Designing a minibinder against a Serratia NIPSNAP family protein

The target is a NIPSNAP family protein from Serratia, with the sequence: MTQVVEILQYRLKAGSGERFHTIMQEHSVPLHNQAGLVVLEYGLSLHASDAYYLMRLFDGVDEMEQVLHHFYHSSAWRAGPRAEIVALIEESHRVVLPYKNGTLPLVD

Starting binder sequence: SISFPPEDYFLEREAEKLSVEEVRAMSEEEMYRLVVEEKNYSVIAALIKSGNLDLARRVLDRAGSGEETDYLKEIVEIYKAKQ

Backbone model:
Amino acid sequence: MTQVVEILQYRLKAGSGERFHTIMQEHSVPLHNQAGLVVLEYGLSLHASDAYYLMRLFDGVDEMEQVLHHFYHSSAWRAGPRAEIVALIEESHRVVLPYKNGTLPLVD
Amino acid sequence: SISFPPEDYFLEREAEKLSVEEVRAMSEEEMYRLVVEEKNYSVIAALIKSGNLDLARRVLDRAGSGEETDYLKEIVEIYKAKQ
């Protein structure tokens, strides 16, 4: 079983970075934690106020797909932050990398 | 076209199962049959990704109520509001 890190980069609606971060801190990340998903890091990118990142850890690509499908179909997500999060993301990019025991994949 | 956020990662994968040419060649009846008879939602994902939101909604409305169809109707309405 090989752990993977999903690294997401968002371009947000202009001027929405602080609001998006509030939603992540107060609603999205708590829902992740309650569902047993592991959020390694998240936040505004240092280079721009409307650039955002999210890093999540999974026990492999197949597990990642199954867990995310279940999470995003959950009533807590659909009745919670989904609509506002989707509205604020203008563009997203994804990379999934092998994760080695306690280190960030980008350095190993 | 619409870039799916990671909240809809499975929609991105479903949309990739059909080429643009395949979707353009389908009649609305063929799309309905895929959804209702085969439980194949890849055509809905492809319609959403290409911005064909009214058609996606029309096919879903014909399919009626169901957990996945209701989920997809919600998604279509979110993307329509973004436009």

All structures and binding outcomes described here are computational predictions, not experimental measurements.

1. Y9K+Y71A is strongly disfavored by the calculation. In the starting binder, Tyr9 of helix 1 rests against target Arg94, and Tyr71 of helix 6 against target His73 and Arg78. The variant has no reliable docked structure. Lysine may be repelled by Arg94, and alanine cannot cover a ring's surface. The parent sequence, meaning the best design so far, stays unchanged.

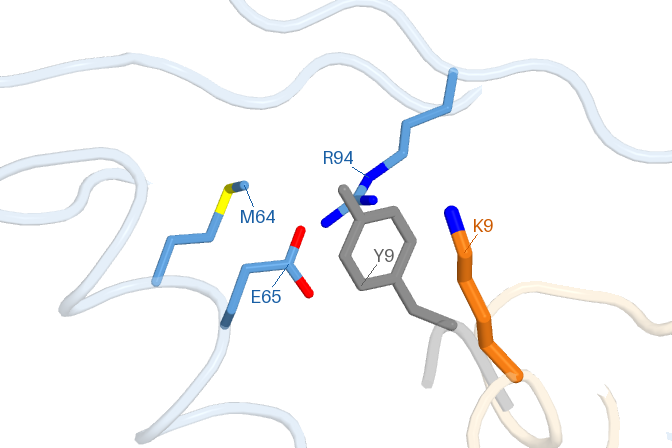
Y9K near target Met64, Glu65 and Arg94, with the old side chain gray, the new one orange and target residues blue. Dashes in these pictures mark polar contacts in a single prediction; the discussion ignores those that don't recur across predictions.

2. Predicted binding is improved by F10Y+S42A+V43I. In binder helix 1, Phe10 touches target His73, whereas Tyr10 reaches His69 too. Binder Pro6 gains contact with target Ser92, and binder Tyr9 hydrogen-bonds to that serine's backbone. Positions 42 and 43, in helix 4, make no lasting target contact. The added hydroxyl may suit the polar histidines, though its effect is not isolated. All three mutations are carried forward.

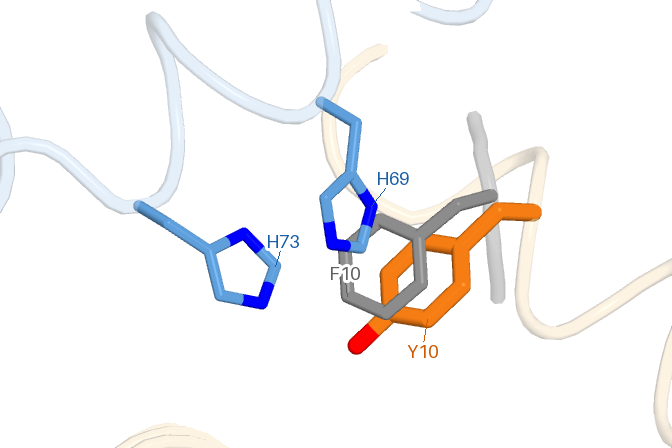
F10Y beside target His69 and His73.

3. E7N+Y9K is expected to be a much weaker binder. The parent's loop residue Glu7 touches target Tyr72 and Val86, hydrogen-bonds to Trp77 and forms a salt bridge with Arg82. Its Tyr9 engages target Ser92 and Arg94. Asparagine gives up charge and reach, lysine gives up the ring, and no dependable complex emerges. Both mutations are discarded.

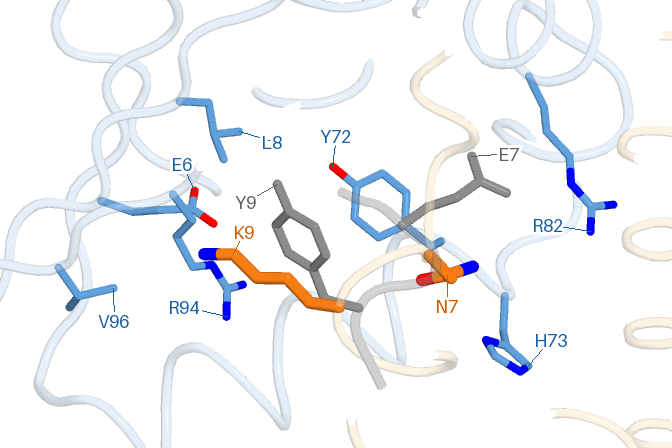
E7N+Y9K overlaid on the parent's pose, near target Tyr72, Arg82 and Arg94.

4. S3Y+Y10H+K82V is far inferior by the score and is dropped. Binder loop position 3 only grazes the target with either side chain. The smaller His10 loses steady contact with target His69 and His73. In helix 6, binder Lys82 hydrogen-bonds to the backbone of target Val86 and Ile89; valine, with no side-chain donor, keeps only the packing against Ala87. Either loss could matter.

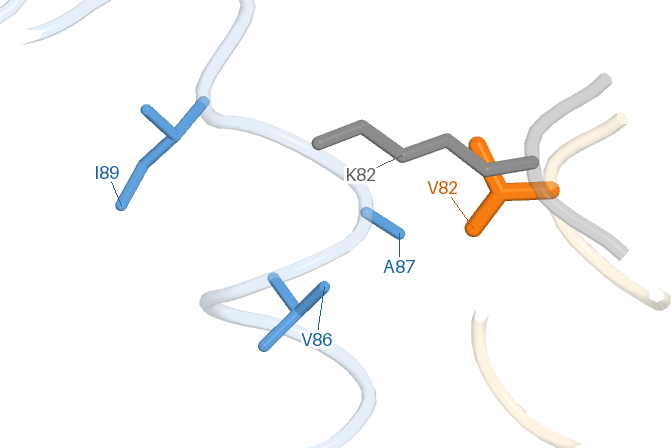
K82V beside target Val86, Ala87 and Ile89.

5. E74D+Y79I+K82D is predicted to weaken binding greatly, so the parent stands. In its helix 6, Glu74 pairs with target Arg78 and Arg82, while Tyr79 lies against target Val86. The variant cannot be placed with confidence. Besides shortening the acid and removing the ring, it brings a negative charge to position 82, probably a poor match for the target's backbone carbonyls.

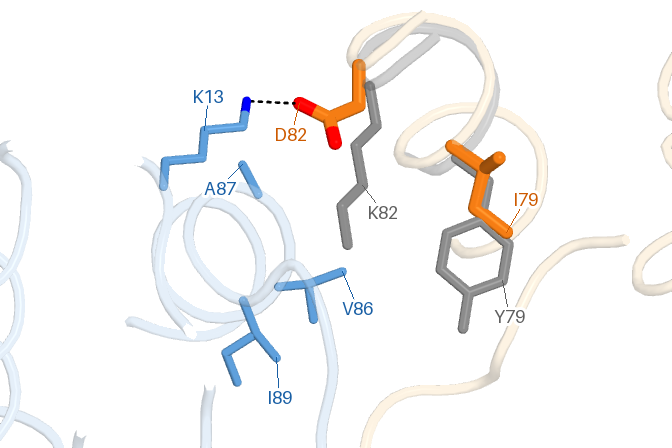
K82D and Y79I near target Val86, Ala87 and Ile89.

6. The calculation heavily disfavors R13H+E68Y+E74Q, which is set aside. Binder Arg13, in helix 1, forms a salt bridge with target Glu65, despite lying near the like-charged Arg94. Binder Glu68, in helix 6, hydrogen-bonds to target His73. With these two and Glu74 all replaced by largely neutral residues, no credible complex is found, perhaps because so much charge pairing disappears at once.

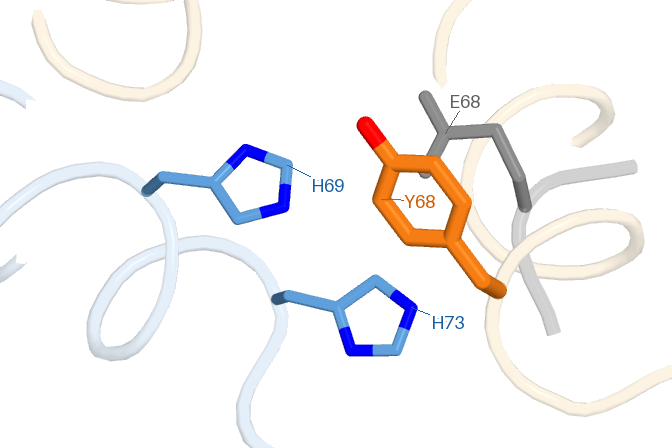
E68Y beside target His69 and His73.

7. Predicted binding is sharply reduced by R13Y+I75K, and neither mutation is kept. Tyrosine cannot reproduce the salt bridge from binder Arg13 to target Glu65. Binder Ile75, in helix 6, packs against target Arg82, so a lysine there could bring two positive charges together. The variant's placement is too uncertain to distinguish these explanations.

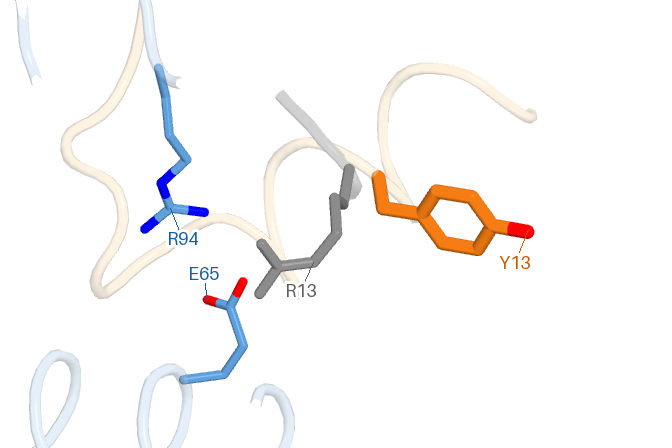
R13Y overlaid on the parent's pose, near target Glu65 and Arg94.

8. Y10F+T69I+K82R scores far below the parent, which is retained. Binder Phe10 keeps target His73 but loses His69, and binder Tyr9 loses its bond to the backbone of target Ser92. Position 69, in binder helix 6, makes no steady contact either way. The binder's new Arg82 still meets target Ala87 and bonds to the Ile89 backbone, but not to Val86. Its broad, flat tip may fit less well than lysine's compact amine.

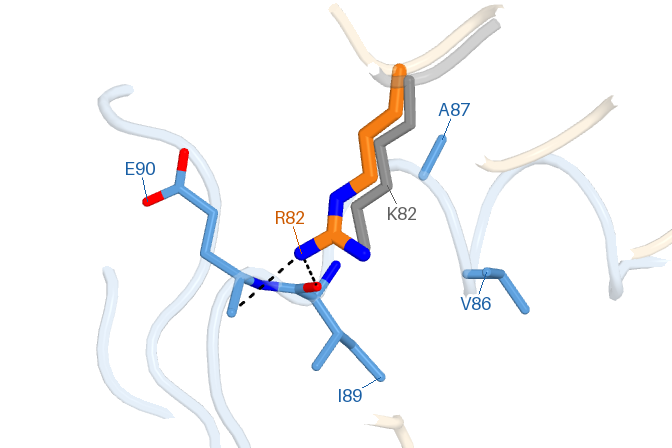
K82R near target Val86, Ala87, Ile89 and Glu90.

9. P5L+V20D is favored by the calculation and becomes the parent sequence. In the binder's loop, Pro5 touches target Val86 and Ile89, whereas Leu5 touches only Val86. Binder Pro6 picks up Ile89 and gives up target Leu8. Binder Arg13 no longer crowds target Arg94, while binder Tyr71 loses contact with target Arg82. Position 20, in helix 2, has no persistent target contact. Removing a proline may let the loop settle better, but the contacts do not clearly explain the gain.

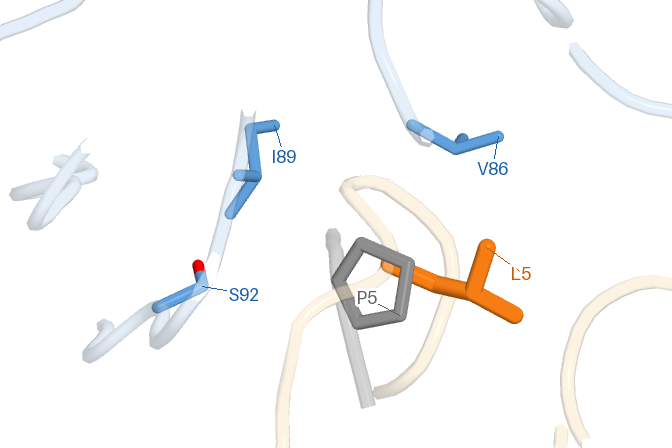
P5L near target Val86, Ile89 and Ser92.

10. L5K+I78H is predicted to weaken binding substantially and is not adopted. Binder Lys5 trades packing on target Val86 for a hydrogen bond to the Ile89 backbone. In helix 6, His78 keeps target Val86 but loses the contact Ile78 makes with Arg82. The binder shifts, and its Phe4 gains target Ser92 and Arg94. However, binder Glu7, Glu74 and Lys82 lose their links to target Tyr72, Arg78 and Val86, respectively. Nonpolar side chains appear better suited to the Val86 patch.

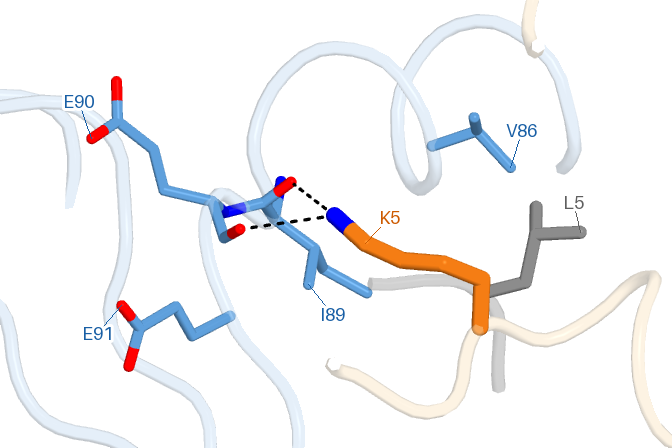
L5K near target Val86, Ile89, Glu90 and Glu91.

11. E68A+E74K is expected to bind much more weakly, leaving the parent in place. Alanine cannot supply binder Glu68's hydrogen bond to target His73, and Lys74 puts a positive charge where glutamate pairs with target Arg78 and Arg82. Repulsion is a plausible cause, although no trustworthy complex is available to show it.

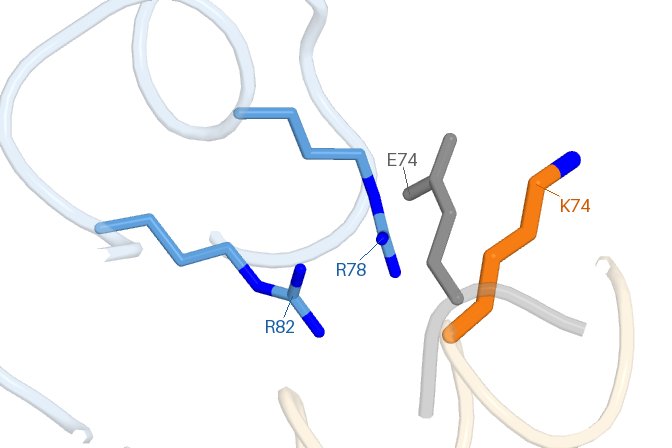
E74K beside target Arg78 and Arg82.

12. F4L+E7D+Y10F is inferior by the score and is passed over. The binder's loop residue Phe4 rests on target Ile89, but Leu4 makes no steady contact. Binder Asp7 preserves the packing on target Tyr72. Binder Phe10 again touches just one target histidine, this time His69. These conservative mutations seem to cost surface coverage.

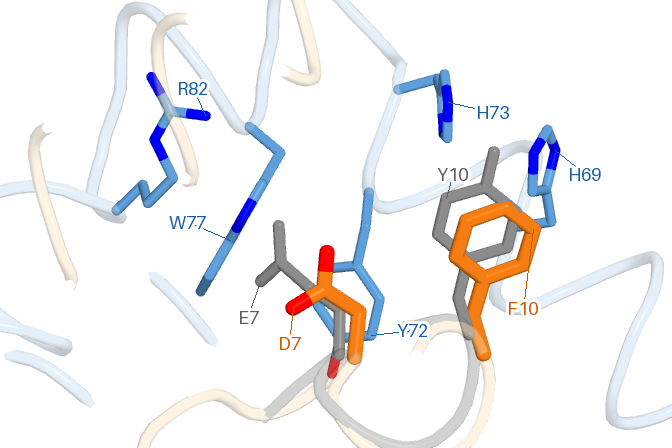
E7D+Y10F near target His69, Tyr72, His73, Trp77 and Arg82.

13. With I2N+K82R, predicted binding falls steeply, and the parent remains. Binder loop residue 2 loses only a glancing contact with target Glu90. Binder Lys82 now bonds to the backbone of target Val86, Ala87 and Ile89, but arginine retains only Ile89. Binder Ser3 and Phe4 gain contacts along a target strand, while Glu7, Glu74 and Ile78 lose those with target Tyr72, Arg78 and Arg82, respectively. Together with step 8, this suggests that positive charge alone is insufficient at binder position 82.

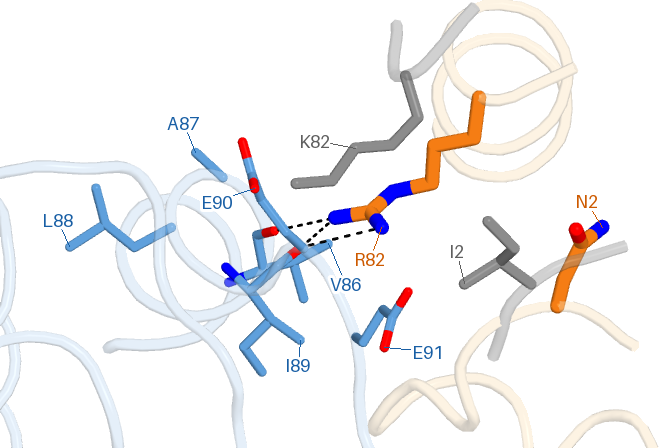
K82R and I2N near target Val86, Ala87, Ile89 and Glu90.

14. S3G+E74D is strongly disfavored by the calculation and is left behind. Binder Ser3 makes a backbone-to-backbone hydrogen bond with target Ser92, which Gly3 merely brushes, perhaps because glycine loosens the loop. Binder Asp74 keeps the salt bridges to target Arg78 and Arg82 but no longer packs against the latter. Preserving these charge pairs does not by itself preserve the score.

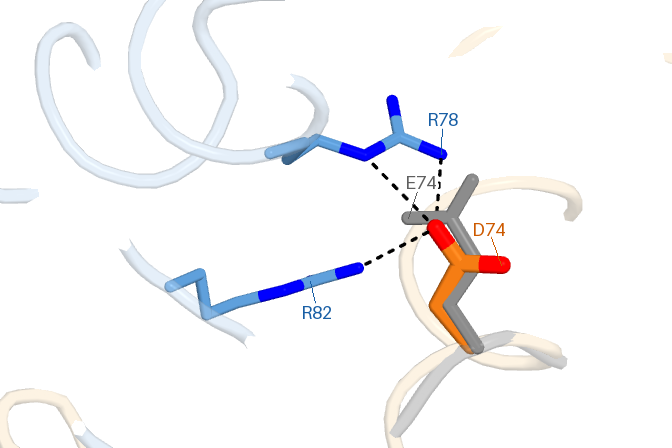
E74D beside target Arg78 and Arg82.

15. Y9D+Y71T+K82M is expected to be a far weaker binder and is not carried forward. It yields no convincing docked structure. The binder gives up the rings that lie against target Arg94, His73 and Arg78, along with Lys82's hydrogen-bonding amine. Aspartate could in principle pair with Arg94, but that does not rescue this combination.

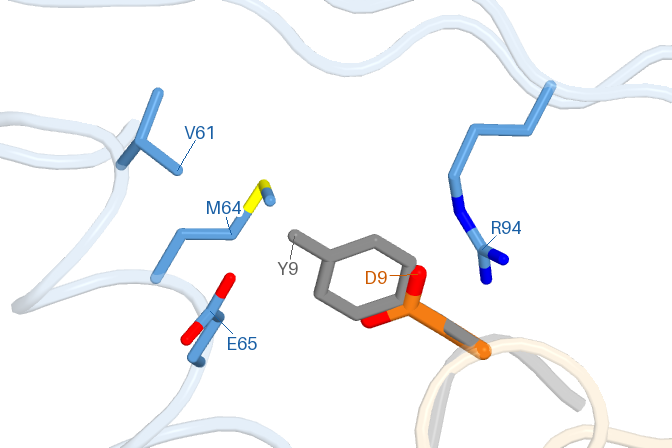
Y9D overlaid on the parent's pose, near target Val61, Met64, Glu65 and Arg94.

16. Predicted binding is greatly reduced by P6I+Y10M+D70L, so the parent is kept. Binder Pro6 nestles against target Tyr10, Tyr72 and Ile89, and the binder's own Tyr10 spans target His69 and His73. Binder Asp70, in helix 6, only skims target Arg78. The variant's position is unresolved; replacing two rigid rings may spoil the fit.

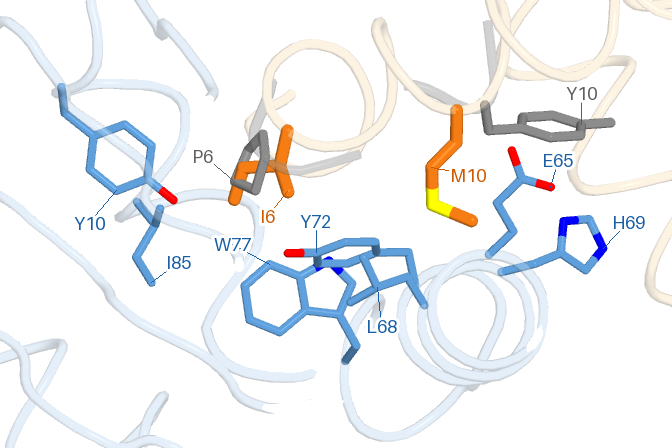
P6I+Y10M near target Tyr10, His69, Tyr72 and Trp77.

17. F4V+Y71A is far inferior by the score and is discarded. Binder Val4 hardly reaches target Ile89, while Ala71 loses target Arg78 and scarcely meets His73. Binder Tyr9 moves from target Arg94 to His69, which binder Tyr10 leaves, and binder Ile78 loses target Arg82. Removing two aromatic supports probably unsettles their neighbors too.

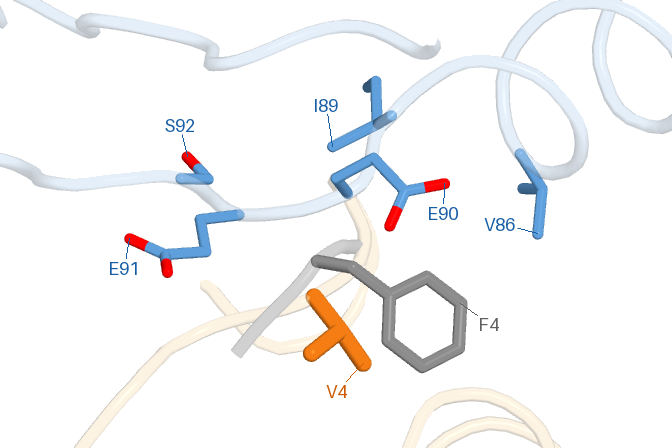
F4V near target Val86, Ile89, Glu90 and Ser92.

The best design comes from step 9 and carries P5L+F10Y+V20D+S42A+V43I. It is expected to be a much stronger binder than the starting sequence, and its interface is modelled with confidence.

Final binder sequence: SISFLPEDYYLEREAEKLSDEEVRAMSEEEMYRLVVEEKNYAIIAALIKSGNLDLARRVLDRAGSGEETDYLKEIVEIYKAKQ

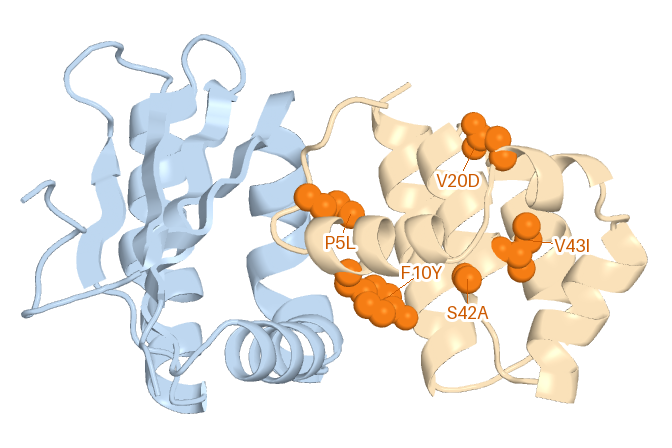
The final complex, with the target pale blue, the binder pale orange and side chains that differ from the start as orange spheres.

The predictions favor a binder that grips this target through its N-terminal loop and helices 1 and 6, although every step combines mutations, so individual preferences are inferred. The loop supplies Ser3 for backbone pairing with target Ser92, and nonpolar Phe4, Leu5 and Pro6 to cover target Val86, Ile89, Tyr10 and Tyr72, with Glu7 also against Tyr72. Binder tyrosines at 9, 10 and 71 suit the flat side chains of target Arg94, His69, His73 and Arg78.

Among charged binder residues, the predictions favor Arg13 opposite target Glu65, Glu68 beside His73, and Glu74 between Arg78 and Arg82. Binder Ile78 adds nonpolar packing on target Arg82 and Val86, while binder Lys82 bonds to the backbone of Val86, Ala87 and Ile89. The predictions argue against shrinking the aromatic residues, placing lysine against the target's arginines, putting polar side chains at binder positions 5 and 78, or replacing Lys82, even with arginine.